# Shaping a minibinder against a bacterial acyltransferase

The target is a bacterial acyltransferase, or possibly one domain of it. Its binding site is an isoleucine-rich strand edge flanked by loops.

Target sequence: MGNNSYINPNCIIICQEKIEIGNECAISWNFTAMDTDLHHITGSPLTAPIIIEDNVWIGANVTVLKGVRIGKGAVIAAQAVVTKNVPPHSLVAGNPAKLIREQVEWKM

Starting binder, 89 residues: GSSGAYLFNFDVVEDDDGREVYTVTVTNLNTGESVTVTDEEVYKIMMRAIRRGRLKEMQRAFAALFASGRLTEETFRATVKALARALRQ

This is the structural model for those sequences.
């Protein structure tokens, strides 16, 4: 984890390849991230890295799947399942997560 | 009760003889405390728990280990043996 980042209890991160969490991130309760499908699926790699860039706010009960990059300053709404990259300074929500708003900012 | 935030690193590398070496590291992200074991059986049991969706049982087992304050390869292996018994239910 990067500098000045925090993560609340009950989070589980499963890493078979690489998971990076940047600086000044806030990760709420019950976060789950896995950089692996756990089982091979034809035409898909088993693992792909997860990168959470700086200044990301992840709401409670969020799941992030393999190969996702969450851009700097993004906000992930509670209960979201993030299956694709999230642009910088974007708010996404839902399962699967979709773009809700652009040009967002948040502070600790 | 709440347990910490845990990172489970599963690593497989080849040694000089071409044999696979299985290493699992568990880190409490709230404290920075960490324990590592090189053990293929441990690796496979924990991966089986994950594949069966038993993440919360695994988290509780390791929360208990970290709460004990005795973070050694021996206590890691004991924790995983207890997890394996629980998975049979």
């Amino acid at each position: 984890m990067g500098n000045n980042s925090y993560i609340n209890p009950n989070c589980i991160i499963i890493c078979q390849e690489k998971i990076e969490i940047g600086n000044e991130c806030a990760i709420s309760w019950n976060f789950t991230a896995m950089d692996t499908d756990l089982h091979h699926i034809t035409g898909s790699p088993l693992t792909a890295p997860i990168i959470i860039e700086d200044n990301v706010w992840i709401g409670a009960n969020v799941t992030v799947l393999k190969g996702v990059r969450i851009g700097k300053g993004a906000v992930i709404a509670a209960q979201a399942v993030v299956t694709k990259n999230v642009p910088p300074h974007s708010l996404v929500a839902g399962n699967p997560a979709k773009l809700i708003r652009e040009q967002v900012e948040w502070k600790m | 009760g709440s347990s910490g935030a845990y990172l489970f690193n599963f690593d497989v590398v080849e040694d000089d003889d071409g044999r696979e070496v299985y290493t699992v590291t568990v880190t409490n992200l709230n404290t920075g405390e960490s324990v590592t074991v090189t053990d293929e059986e441990v690796y496979k049991i924990m991966m089986r728990a994950i594949r069966r969706g038993r993440l919360k049982e695994m988290q509780r087992a390791f929360a208990a280990l970290f709460a004990s304050g005795r973070l050694t390869e021996e206590t890691f292996r004991a924790t995983v043996k207890a997890l394996a018994r629980a998975l049979r239910q």

The binder's first strand and the loop before it pair with the backbone of target N10 to C15. Its first helix reaches target Q16, L38 and H39, while its second meets target N10 and I12. All structures and binding effects here are computed predictions, not measurements. Each candidate makes swaps in the current lead, the best binder so far.

## The paired strand and its surroundings

What does K56→A do in the second helix? It is predicted to be neutral, so the starting design remains the current lead. Lysine only grazes target N10, I12 and N30, and alanine makes no lasting contact, suggesting that the lysine contributes little.

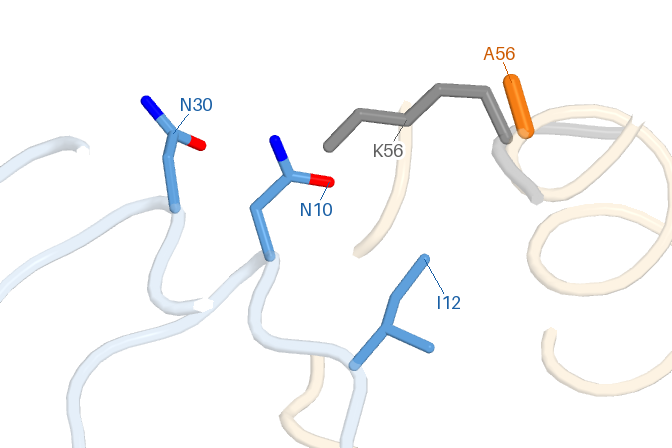
K56→A is shown near target N10, I12 and N30, with the old side chain gray, the new one orange and target residues blue. Here and below, any dashes link polar atoms that lie close in one sampled model; the description keeps to bonds found in a majority of the models.

How does Y6→V fare in the first strand? The modelled interaction gets much weaker. Both residues form backbone hydrogen bonds with target C11 and I13. Elsewhere, binder A5 loses target C11, while binder L29 and L55 gain packing on target I13 and I12, respectively. These shifts do not explain so large a loss.

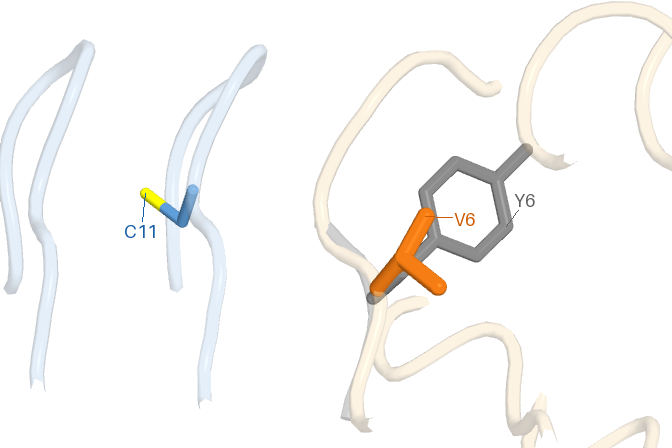
Y6→V appears beside target C11.

What if S3→M, F10→I and K56→L come together? The set is predicted to be strongly deleterious, with no reliable placement of the binder. In the current lead, S3 hydrogen-bonds to target N10, and F10 covers target I14 while pairing with C15. Losing the hydroxyl or the ring may matter, but no swap is isolated.

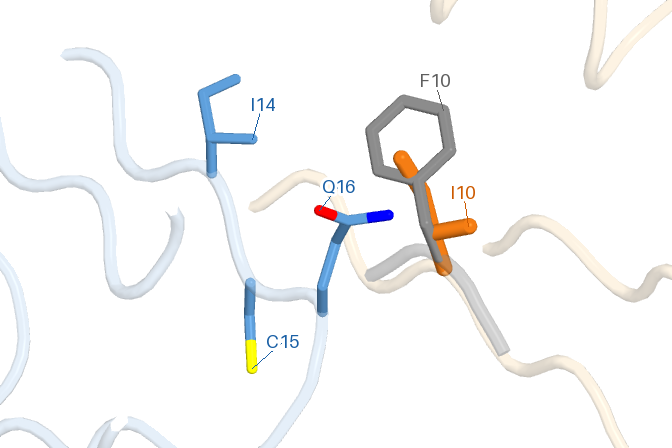
F10→I is overlaid on the earlier pose with target I14, C15 and Q16.

What follows from A5→L, early in the strand? Predicted binding weakens sharply, and the binder's position becomes uncertain. Alanine nestles against target I7 and C11, in a space probably too tight for leucine.

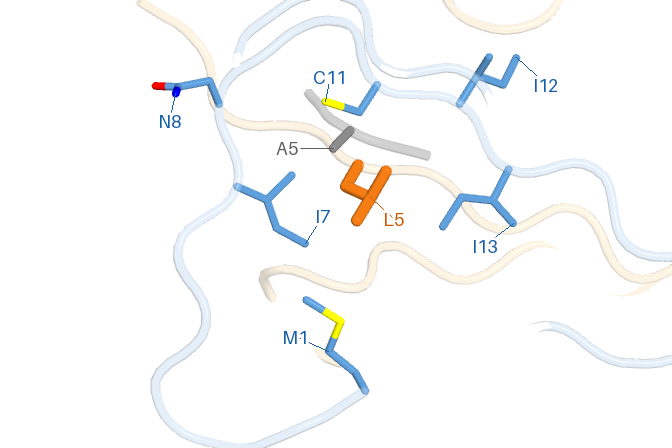
A5→L sits among target M1, I7, N8, C11, I12 and I13.

How do F10→V, L29→D and Y43→R combine? They make the modelled interaction much weaker and leave no dependable pose. Binder F10 had packed against target I14, and binder L29 against target M1 and I7, while binder Y43 hydrogen-bonded to target Q16. Shrinking one nonpolar side chain and putting charges at the other sites could each contribute.

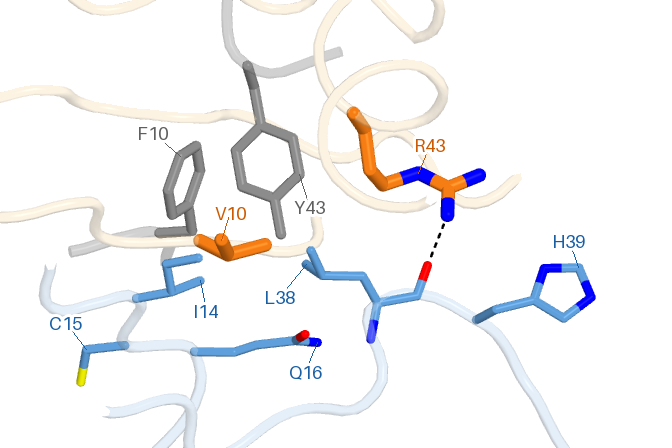
F10→V and Y43→R are drawn with target I14, C15, Q16, L38 and H39.

What about Y6→F, L55→I and R77→K? This candidate is predicted to be deleterious. F6 keeps the backbone bonds to target C11 and I13, I55 packs against target I12 where leucine only brushed it, and binder position 77 stays out of steady contact. The contacts offer no clear cause.

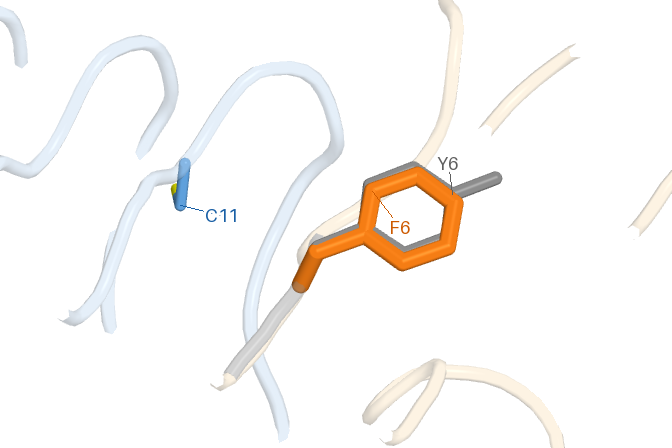
Y6→F is shown next to target C11.

And if Y6→F comes with N9→A and Q59→N? The modelled interaction becomes far weaker, without a trustworthy arrangement. Binder N9 had only skimmed target C15, whereas binder Q59 lay against target N10 and I12. The shorter asparagine might not reach them, though the effects cannot be separated.

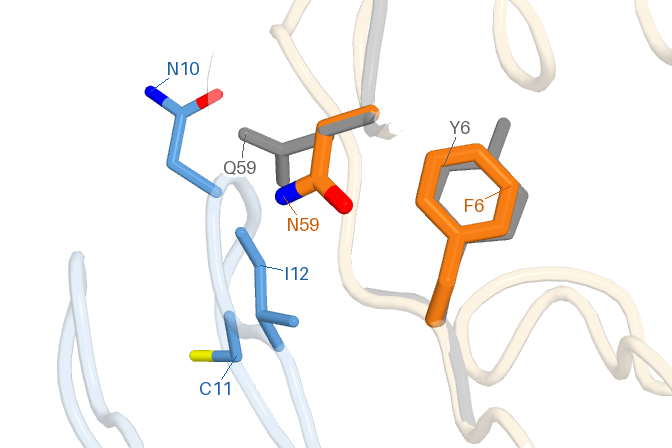
Y6→F and Q59→N are superimposed on the earlier pose near target N10, C11 and I12.

What does F8→R do at mid-strand? It is predicted to be highly deleterious, and the pose is unresolved. Phenylalanine covers target I12 and I14 while its backbone pairs with target I13 and C15. A charged arginine is probably a poor partner for those greasy side chains.

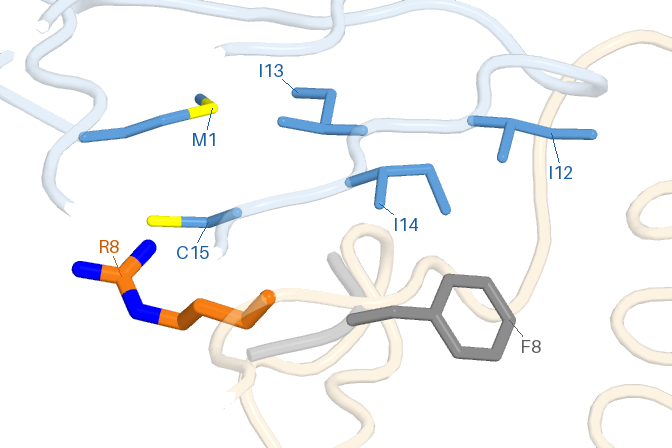
F8→R is laid onto the earlier pose with target M1, I12, I13, I14 and C15.

## The helices and the start of the strand

Where do A5→G, M47→E and R51→Q take the design? Predicted binding falls steeply, and no convincing pose emerges. Glycine removes the methyl group facing target I7 and C11. In the first helix, M47 had rested on target Q16, and R51 had bonded to the target L38 backbone and leaned on H39. Any of these changes could be responsible.

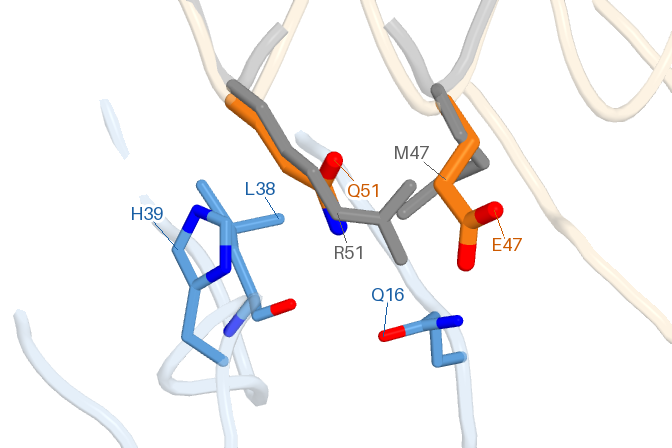
R51→Q and M47→E are overlaid on the earlier pose beside target Q16, L38 and H39.

What comes of G4→R, A5→E and M58→S? The modelled interaction weakens greatly, leaving the placement in doubt. Binder G4 had paired with the target N10 backbone, and binder M58 only grazed target I14. A larger, charged residue facing target I7 and C11 makes A5→E a plausible but unproven cause.

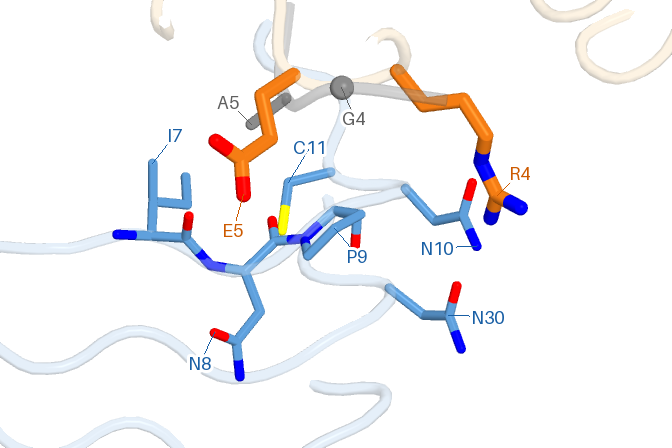
A5→E and G4→R are set on the earlier pose with target I7, N8, P9, N10, C11 and N30.

How does the strand respond to L7→K? The modelled interaction gets weaker. Leucine packs against target I13, but lysine lies against target I12 and I14 in a different pose. The original arrangement seems to prefer a nonpolar partner for target I13.

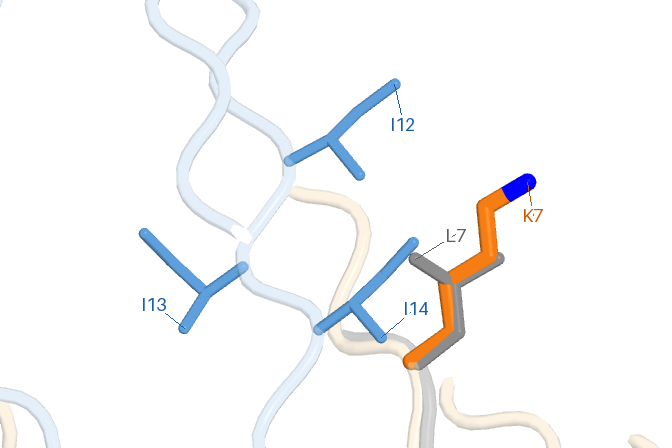
L7→K is shown with target I12, I13 and I14, the old binder laid onto the new pose.

What happens with L7→V, M58→Y and Q59→M? Together they are predicted to be strongly deleterious. V7 still meets target I13 and M59 still meets target N10 and I12, while Y58 has no steady contact. Despite some new packing elsewhere, binder N30 loses its hydrogen bond to the target I7 backbone and binder A5 loses target C11, which may signal poorer seating.

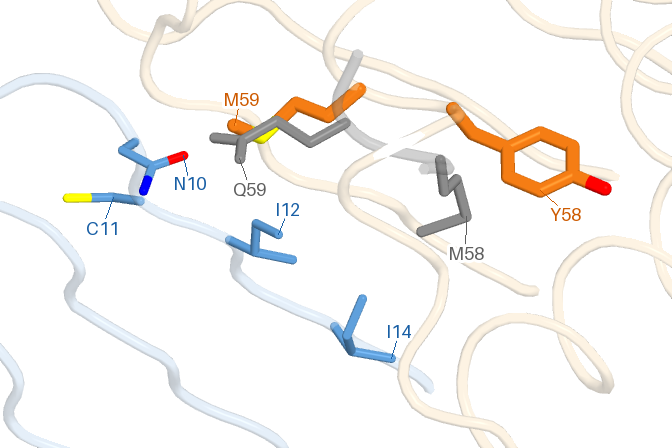
Q59→M and M58→Y appear with target N10, C11, I12 and I14.

How does A5→I compare with the current lead? Its modelled interaction is much weaker, with no settled pose. As with leucine, the added bulk probably cannot fit where alanine meets target I7 and C11.

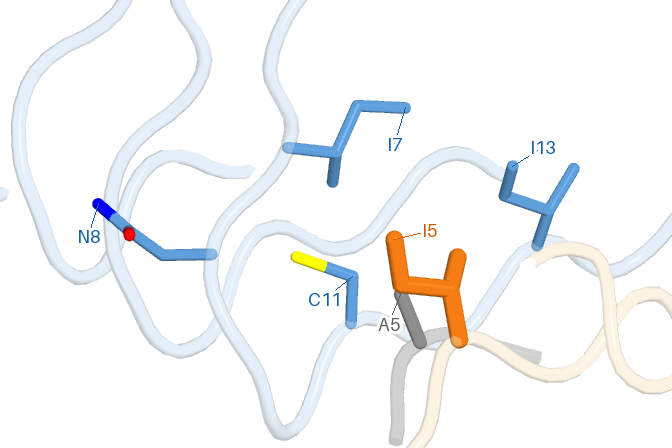
A5→I is drawn among target I7, N8, C11 and I13.

What do G4→A, K56→Q and Q59→L do together? They are predicted to be beneficial, and this candidate becomes the current lead. A4 keeps the backbone bond to target N10, Q56 lightly touches target N10 and I12, and L59 packs against both, as glutamine did. Binder R51 adds packing on target L38. Leucine may suit target I12 better than a polar amide, but no single swap can take the credit.

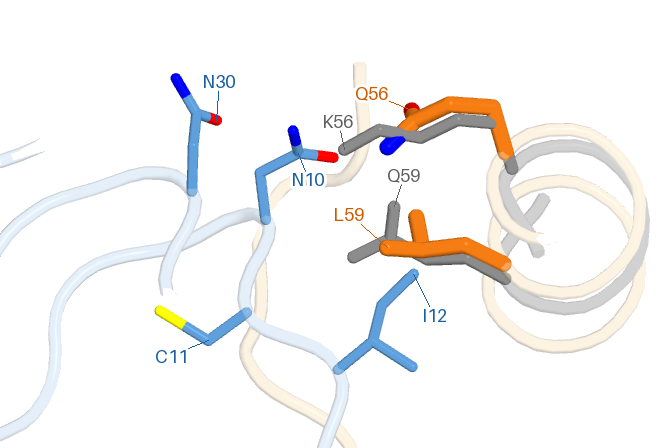
Q59→L and K56→Q are shown with target N10, C11, I12 and N30.

## The flanking loops and the strand edge

What does the charge reversal R51→D bring? The predicted effect is neutral, and the current lead keeps arginine. Aspartate gives up the backbone bond and packing at target L38, but stays against target H39 and hydrogen-bonds to it. The new bond may offset the loss.

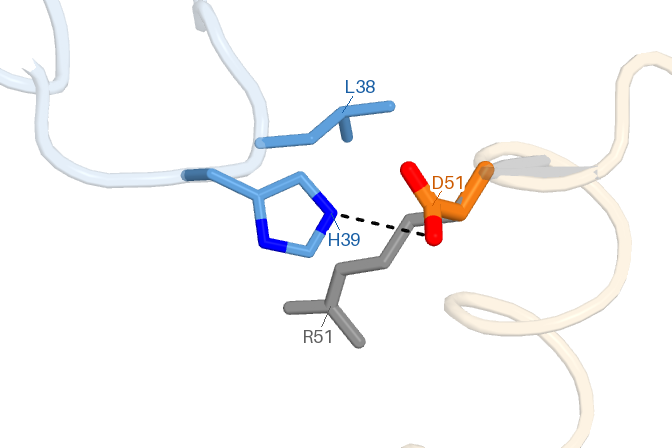
R51→D appears beside target L38 and H39.

What is the effect of Y6→L? The modelled interaction gets stronger, and the swap joins the current lead. Its backbone bonds to target C11 and I13 persist. Binder A4 adds a backbone bond to target C11, and binder L55 settles onto target I12 and I14, although binder A5 and I50 lose packing on target C11 and M34, respectively. Since valine fared poorly here in the starting design, leucine's particular shape may help seat the binder.

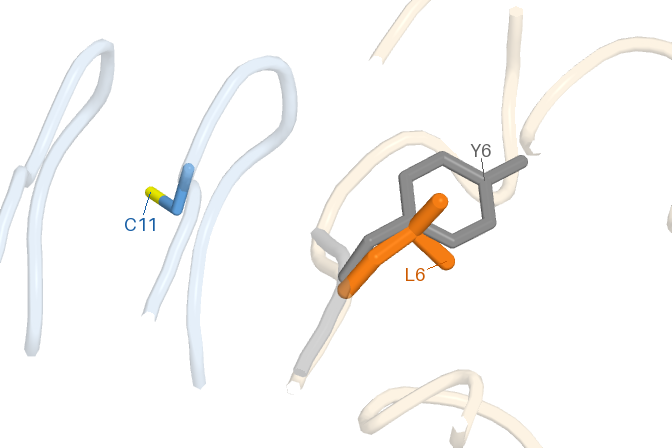
Y6→L is drawn next to target C11.

How does S3→P play out in the opening loop? It is predicted to be deleterious, so serine stays. By now S3 has no steady target contact, and proline merely brushes target P9. Contacts explain little, though proline may restrict the backbone beside binder A4.

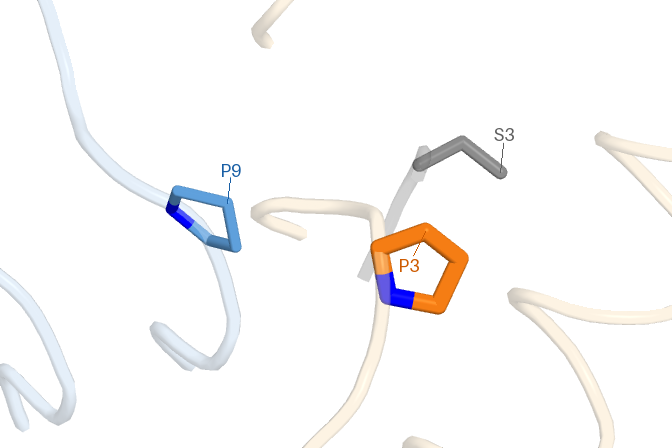
S3→P is shown near target P9, the old binder laid onto the new pose.

## The whole interface

The best design carries G4→A, Y6→L, K56→Q and Q59→L, and its modelled interaction is much stronger than the starting design's.

Final sequence: GSSAALLFNFDVVEDDDGREVYTVTVTNLNTGESVTVTDEEVYKIMMRAIRRGRLQEMLRAFAALFASGRLTEETFRATVKALARALRQ

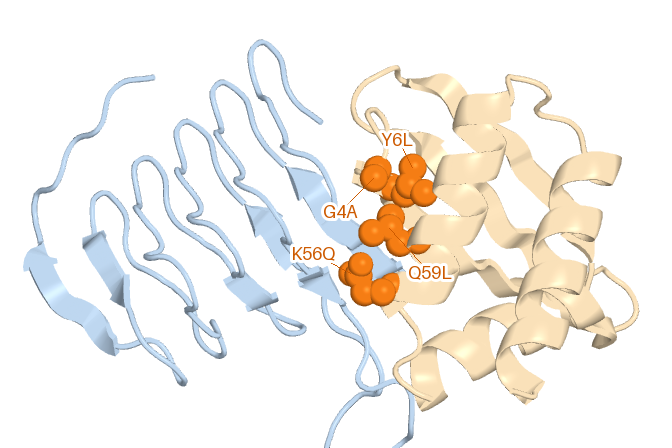
The final complex shows the target in pale blue and the binder in pale orange, with side chains that differ from the start as orange spheres.

The predictions favor a binder whose positions 4, 6, 8 and 10 pair with the backbone of target N10, C11, I13 and C15. Along that stretch they favor a small alanine at 5, leucine at 6, nonpolar L7 against target I13, and aromatic F8 over target I12 and I14. Binder F10, I50 and L55 extend this nonpolar cover, and binder L29 rests on target I7.

Around the rim, binder N30, Y43 and Q56 hydrogen-bond to target I7, Q16 and N10, respectively, and binder position 51 accepts either arginine or aspartate beside target H39. Binder A4, Q56 and L59 are favored as a set. The predictions argue against proline at binder position 3, bulk at 5, valine at 6, and positive charge at 7 or 8.